Mutating a minibinder against a MarR family regulator

The target is a MarR family DNA-binding transcriptional regulator from Aurantimonadaceae, or possibly one domain of it: MSSSAQQPNISAAASPQSRAFVPSLVNIMKSGRALITLRLAEIGLHSGQDHLLVALDPNGAPQLVSQLAEATGVRASTTSKMLDRLELKGLVTRRSDGPDRRHTMVSLTPEGIALRAEVETLWENVEAYIMRGCADGEEEDVRHAASRLDALMTERLRRLR

The starting binder has 63 residues: MSELARKLLDAYIDVIAYFDFDGEEKTKEGMREFLREEFPEYSDEDIERGVEELDEIFKAEAQ

Modelled complex:
Amino acid sequence: MSSSAQQPNISAAASPQSRAFVPSLVNIMKSGRALITLRLAEIGLHSGQDHLLVALDPNGAPQLVSQLAEATGVRASTTSKMLDRLELKGLVTRRSDGPDRRHTMVSLTPEGIALRAEVETLWENVEAYIMRGCADGEEEDVRHAASRLDALMTERLRRLR
Amino acid sequence: MSELARKLLDAYIDVIAYFDFDGEEKTKEGMREFLREEFPEYSDEDIERGVEELDEIFKAEAQ
Repeated sequence: MSSSAQQPNISAAASPQSRAFVPSLVNIMKSGRALITLRLAEIGLHSGQDHLLVALDPNGAPQLVSQLAEATGVRASTTSKMLDRLELKGLVTRRSDGPDRRHTMVSLTPEGIALRAEVETLWENVEAYIMRGCADGEEEDVRHAASRLDALMTERLRRLR
Repeated sequence: MSELARKLLDAYIDVIAYFDFDGEEKTKEGMREFLREEFPEYSDEDIERGVEELDEIFKAEAQ
């Protein structure tokens, strides 16, 4: 019994539940959220604030709110509400040349730049923690698969919307 | 996909993004107010249906 568990590639590939794509995808989303949320709380951030901060330029160059909305996959008005929260925390600043909100520019403050860098370090640490479980040579395959899943799912959602 | 189904998908994405982002408690009243403000094109019936569906999703996720 224990020796048969030493042929994991064939057994894992043959196991219906361990290879079931959709249940695994759901578990990956739940696990990823848990791992990231716990660490974000340590630096005073909620889920999603990390994504918006990293979407901003690391050197504080201004960007359009519409470009951020596109990058985060939500409506511009929702992105604007998210930016209100970051602005209250002193992490971003906004500039507009009139009443036309589509020309509102957003940039990180010095405090925002510093926190963005902490988020990138946090993300690197989460990745390293997850990758500890990889077999030799497996890490690149896992990273590539995650990138492909992200792209595939994003495109499917875009087509539905 | 029907226009109604697309509306519900859009609402779901933005509600998840906003409430997780802000750390706010996901109450029916809070979701109703959010959907009213962010999706003014939705009918009252679509808003209430969205609130009920999202509440059910969040309750299921809590388990």

All structures and outcomes here are computed rather than measured, with each effect inferred by comparing the predicted interface of a design with that of its parent, the best design so far.

The first design combines D14->E and F21->A in the binder's first helix and is predicted to be affinity-reducing. Neither it nor the parent can be placed reliably on the target, so no contact explains the loss. Both mutations are dropped.

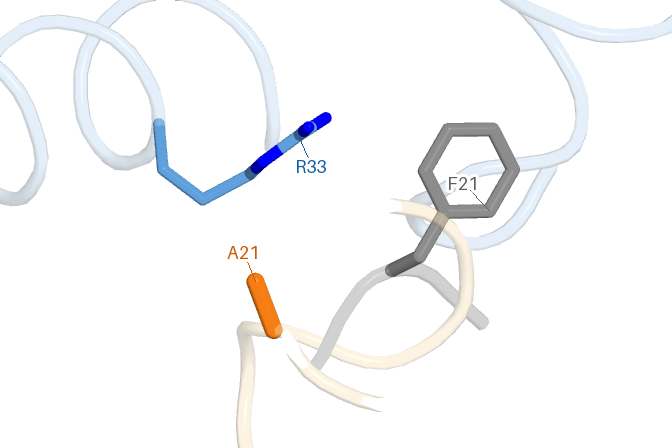
F21->A near target R33, with the old binder laid onto the new pose, the old side chain gray, the new one orange and the target residue blue. The close-ups each come from a single predicted structure, whose polar contacts are dashed; a bond that most other predictions lack is treated as absent in the text.

For D20->L, also in helix 1, the predicted outcome is a loss of affinity. A carboxylate gives way to a hydrocarbon, but the binding mode is too uncertain to show why that matters. The starting binder remains the parent.

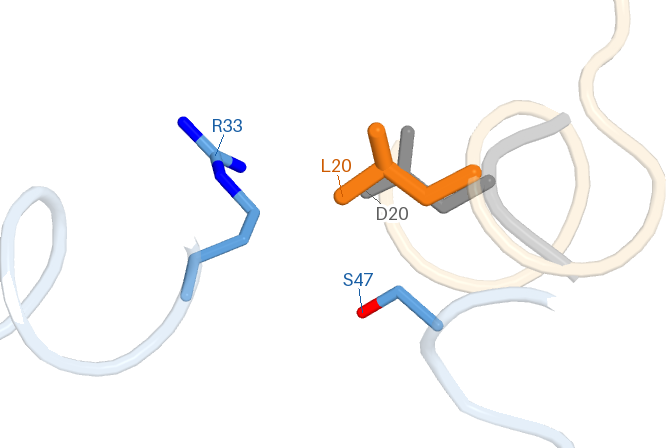
D20->L with target R33 and S47.

What M1->Y at the amino terminus and F21->R in helix 1 produce together is weaker predicted binding. Again there is no trustworthy arrangement of the two chains to interpret, and neither mutation is kept.

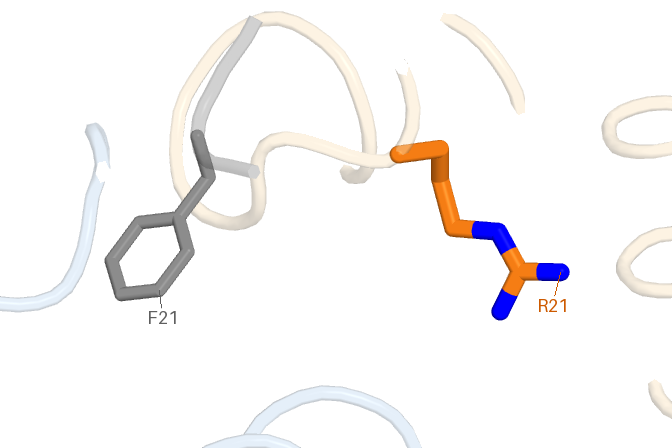
F21->R, with the old binder laid onto the new pose.

The design carrying D22->S in helix 1 is predicted to outperform the parent by a wide margin. The binder now adopts a well-defined position, with S22 resting against target R85. That contact alone hardly explains the gain, since aspartate could also suit an arginine. Removing a charge from the binder's acidic stretch around D20 and E24 may help this segment settle. This design becomes the parent.

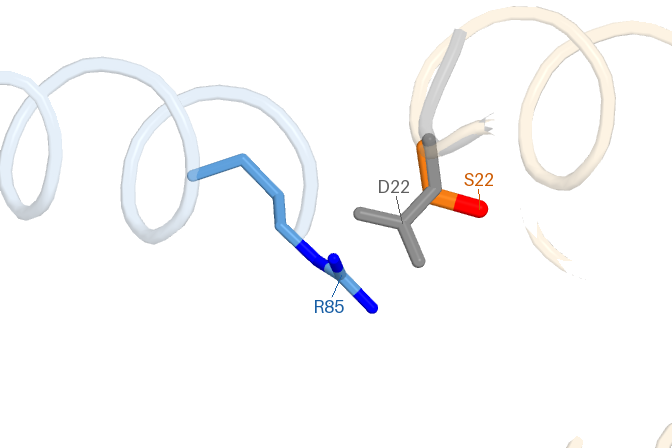
D22->S with target R85.

Introducing D10->E in helix 1 and E38->D in helix 2 is expected to leave binding about the same. The longer acid at position 10 moves its salt bridge from target R161 to R75. The shorter acid at 38 loses a hydrogen bond to target S77, but still lies against S77 and K81 and keeps its backbone hydrogen bond to R75. Both charges are conserved, which probably suits this basic surface. The parent stays.

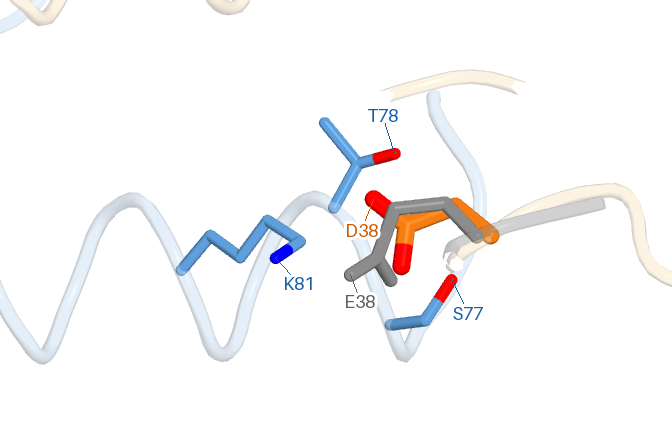
E38->D with target S77, T78 and K81.

With F21->I, modelled binding weakens sharply. The parent's F21 nestles among target G48, Q49, L52, M82, R85 and L86, while its backbone hydrogen-bonds to S47 and Q49. Isoleucine loses the S47 bond and the contacts with R85 and L86, and binder E24 also stops packing against R85. Gains elsewhere, including binder A17 touching target M82, do not compensate. The pocket seems to need the reach and flat shape of the ring as well as its hydrophobicity, and F21 is retained.

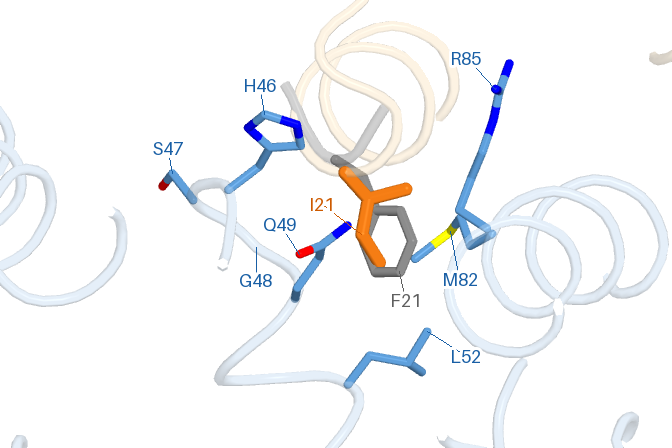
F21->I with target S47, G48, Q49, L52, M82 and R85.

The helix 1 pair A17->E and D20->G is computed to be strongly affinity-reducing and is discarded. Binder A17 only grazes target V74 and M82, whereas glutamate presses against V74, putting a charge beside a nonpolar side chain. Glycine at 20 gives up the salt bridge to target R33, merely brushes H46 and S47, and may loosen the helix. Either mutation could account for the loss.

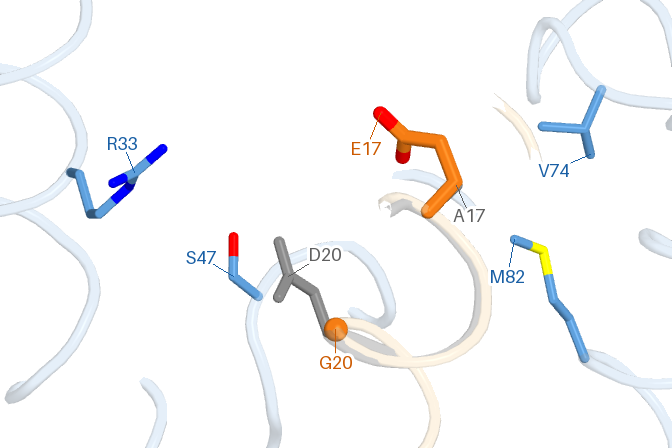
A17->E and D20->G with target R33, S47, V74 and M82.

For D14->P, the prediction is a loss of affinity. Binder D14 sits against target V74 and T78 and hydrogen-bonds to T78 and the backbone of R75. Proline keeps none of these contacts. Lacking an amide hydrogen, it probably also distorts helix 1, which would fit the contacts lost at binder R6, I13 and S22. The parent is unchanged.

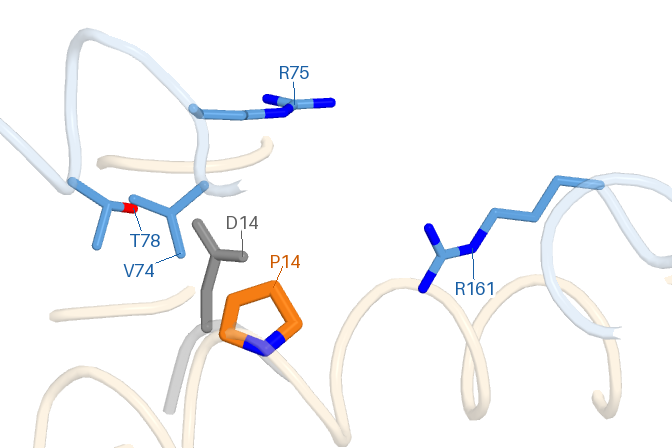
D14->P with target V74, R75, T78 and R161.

What D14->V produces is essentially unaltered predicted binding. Valine cannot make the aspartate's hydrogen bonds, but it preserves the packing against target V74 and T78. Although binder R6, S22 and F34 each lose a contact, the comparison with proline suggests that filling this spot on an intact helix matters more than those hydrogen bonds. With no clear gain, D14 stays.

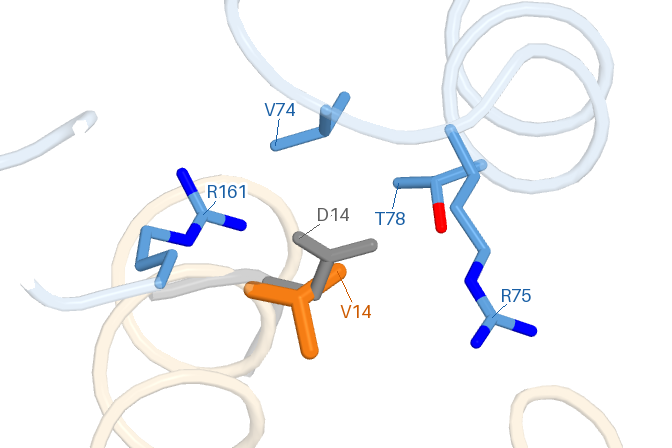
D14->V with target V74, R75, T78 and R161.

Combining E38->D with G50->L in helix 3 gives a design predicted to outperform the parent. Binder D38 trades the hydrogen bond to target S77 for a salt bridge with K81, keeping its other contacts. Position 50 makes no lasting contact with the target before or after, but leucine favors a helix more than glycine does and may steady the fold. E38->D brought no gain alongside D10->E, and neither mutation is tested alone, so the credit cannot be assigned. Both are carried forward.

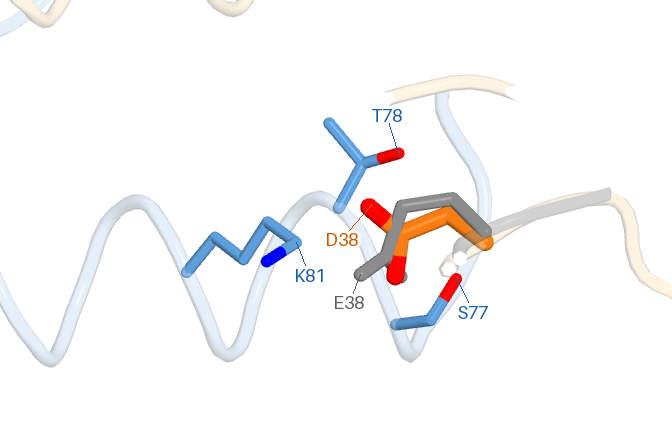
E38->D with target S77, T78 and K81.

Introducing Y42->F in a loop and E56->K in helix 3 leaves predicted binding intact. Either ring at 42 only skims target R75, so the hydroxyl appears dispensable, and neither residue at 56 engages the target. The pair is not adopted.

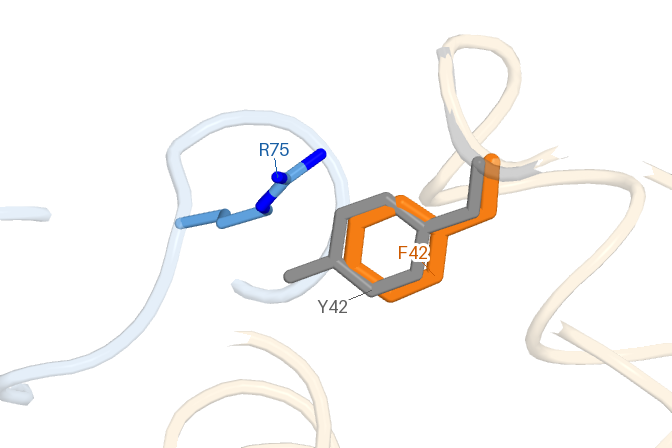
Y42->F with target R75.

With D20->Y and the loop mutation E41->R, computed binding weakens. Tyrosine leans on target R33 but cannot replace the aspartate's salt bridge. Arginine at 41 loses the bridge to target R75, which it would tend to repel. Binder D14 and D38 also lose some packing. The removal of two charge pairs is a plausible cause, though their shares are unknown, and both acids stay.

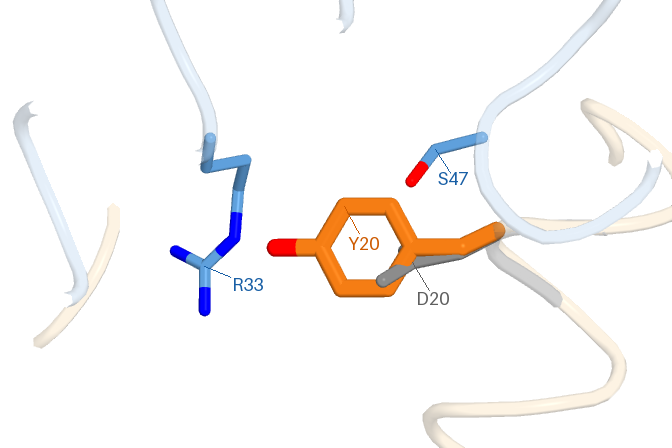
D20->Y with target R33 and S47.

D44->E, in helix 3, is predicted to be affinity-neutral. Neither acid holds a contact with the target, and a new contact between binder E37 and target K81 makes no evident difference. The parent stands.

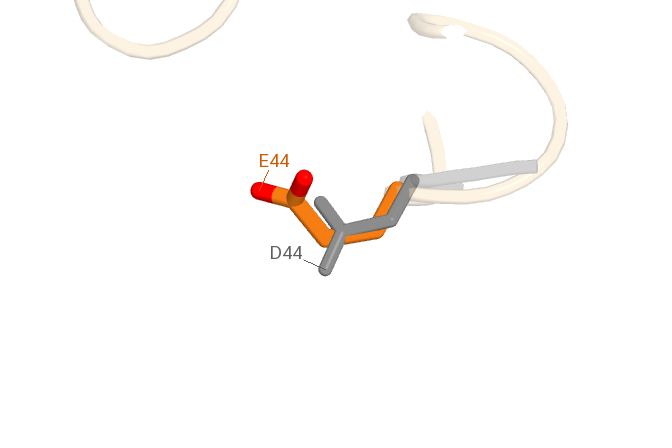
D44->E on the binder.

For D14->N with D38->Y, the expected result is reduced affinity. Asparagine keeps both hydrogen bonds at position 14, while part of its packing shifts from target T78 to R75. Tyrosine at 38 still lies against target S77 and K81, but its backbone hydrogen bond moves from R75 to S77, and K81 loses its salt bridges to both binder positions 37 and 38. That lost charge pairing may be the cause, although N14 could contribute. Neither mutation is kept.

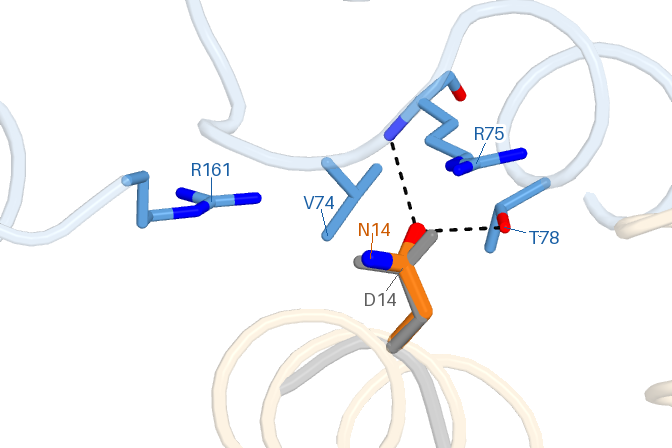
D14->N with target V74, R75, T78 and R161.

What F21->D and E41->S produce is weaker modelled binding. Aspartate at 21 forms a salt bridge with target R85 and hydrogen bonds with H46 and Q49, but of the ring's packing only the contact with M82 remains. Binder Y18 and E24 lose their own bonds to target R85, and serine at 41 gives up the bridge to target R75. The new polar contacts apparently cannot repay these losses, and the pair is dropped.

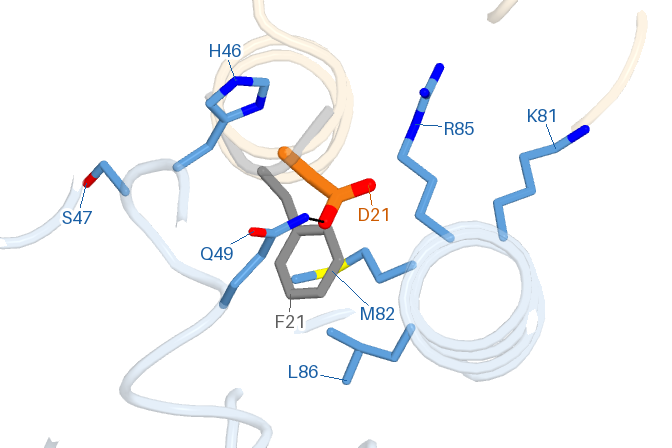
F21->D with target H46, S47, Q49, M82, R85 and L86.

The design with I16->S in helix 1 and K26->P in the following loop is predicted to outperform the parent, and both mutations are kept. Neither position has a stable contact with the target before or after, although binder D38 gains a hydrogen bond to target S77. Proline may stiffen the loop and help position helix 2, but the contacts do not reveal which mutation helps or how.

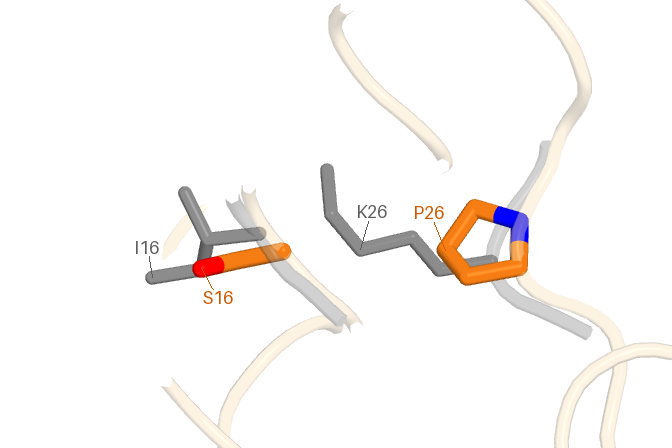
I16->S and K26->P on the binder.

This design is the best overall, carrying I16->S, D22->S, K26->P, E38->D and G50->L. It has a confidently modelled interface and is predicted to bind far better than the starting binder.

Its sequence is: MSELARKLLDAYIDVSAYFDFSGEEPTKEGMREFLREDFPEYSDEDIERLVEELDEIFKAEAQ

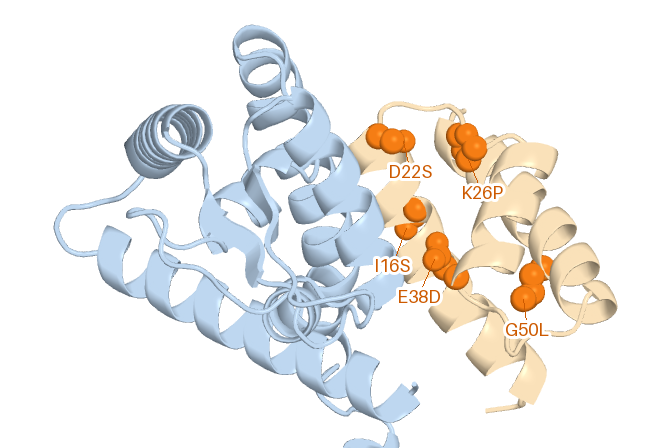
The final complex, with the target pale blue, the binder pale orange and the side chains that differ from the start as orange spheres.

Against this target, the predictions favor a hydrophobic anchor accompanied by acids. The anchor is binder F21, in the pocket formed by target G48, Q49, L52, M82, R85 and L86. The acids pair with the target's basic residues: binder D10 with R161, D20 with R33, E24 with R85, E37 and D38 with K81, and E41 with R75. Binder Y18, F34 and F39 add aromatic contacts, while M1, R6, L9 and I13 cover target L160 and R161. Position 14 accepts aspartate or valine against target V74 and T78, and position 22 strongly favors serine over aspartate. The binder's S16, P26 and L50 lie outside the interface, so any help they give is probably indirect.

The predictions argue against replacing the ring at 21, even with hydrophobic isoleucine, and against proline at 14. With less certainty, because these mutations come in pairs, they also disfavor glutamate at 17 and removing the acids at 20, 38 and 41.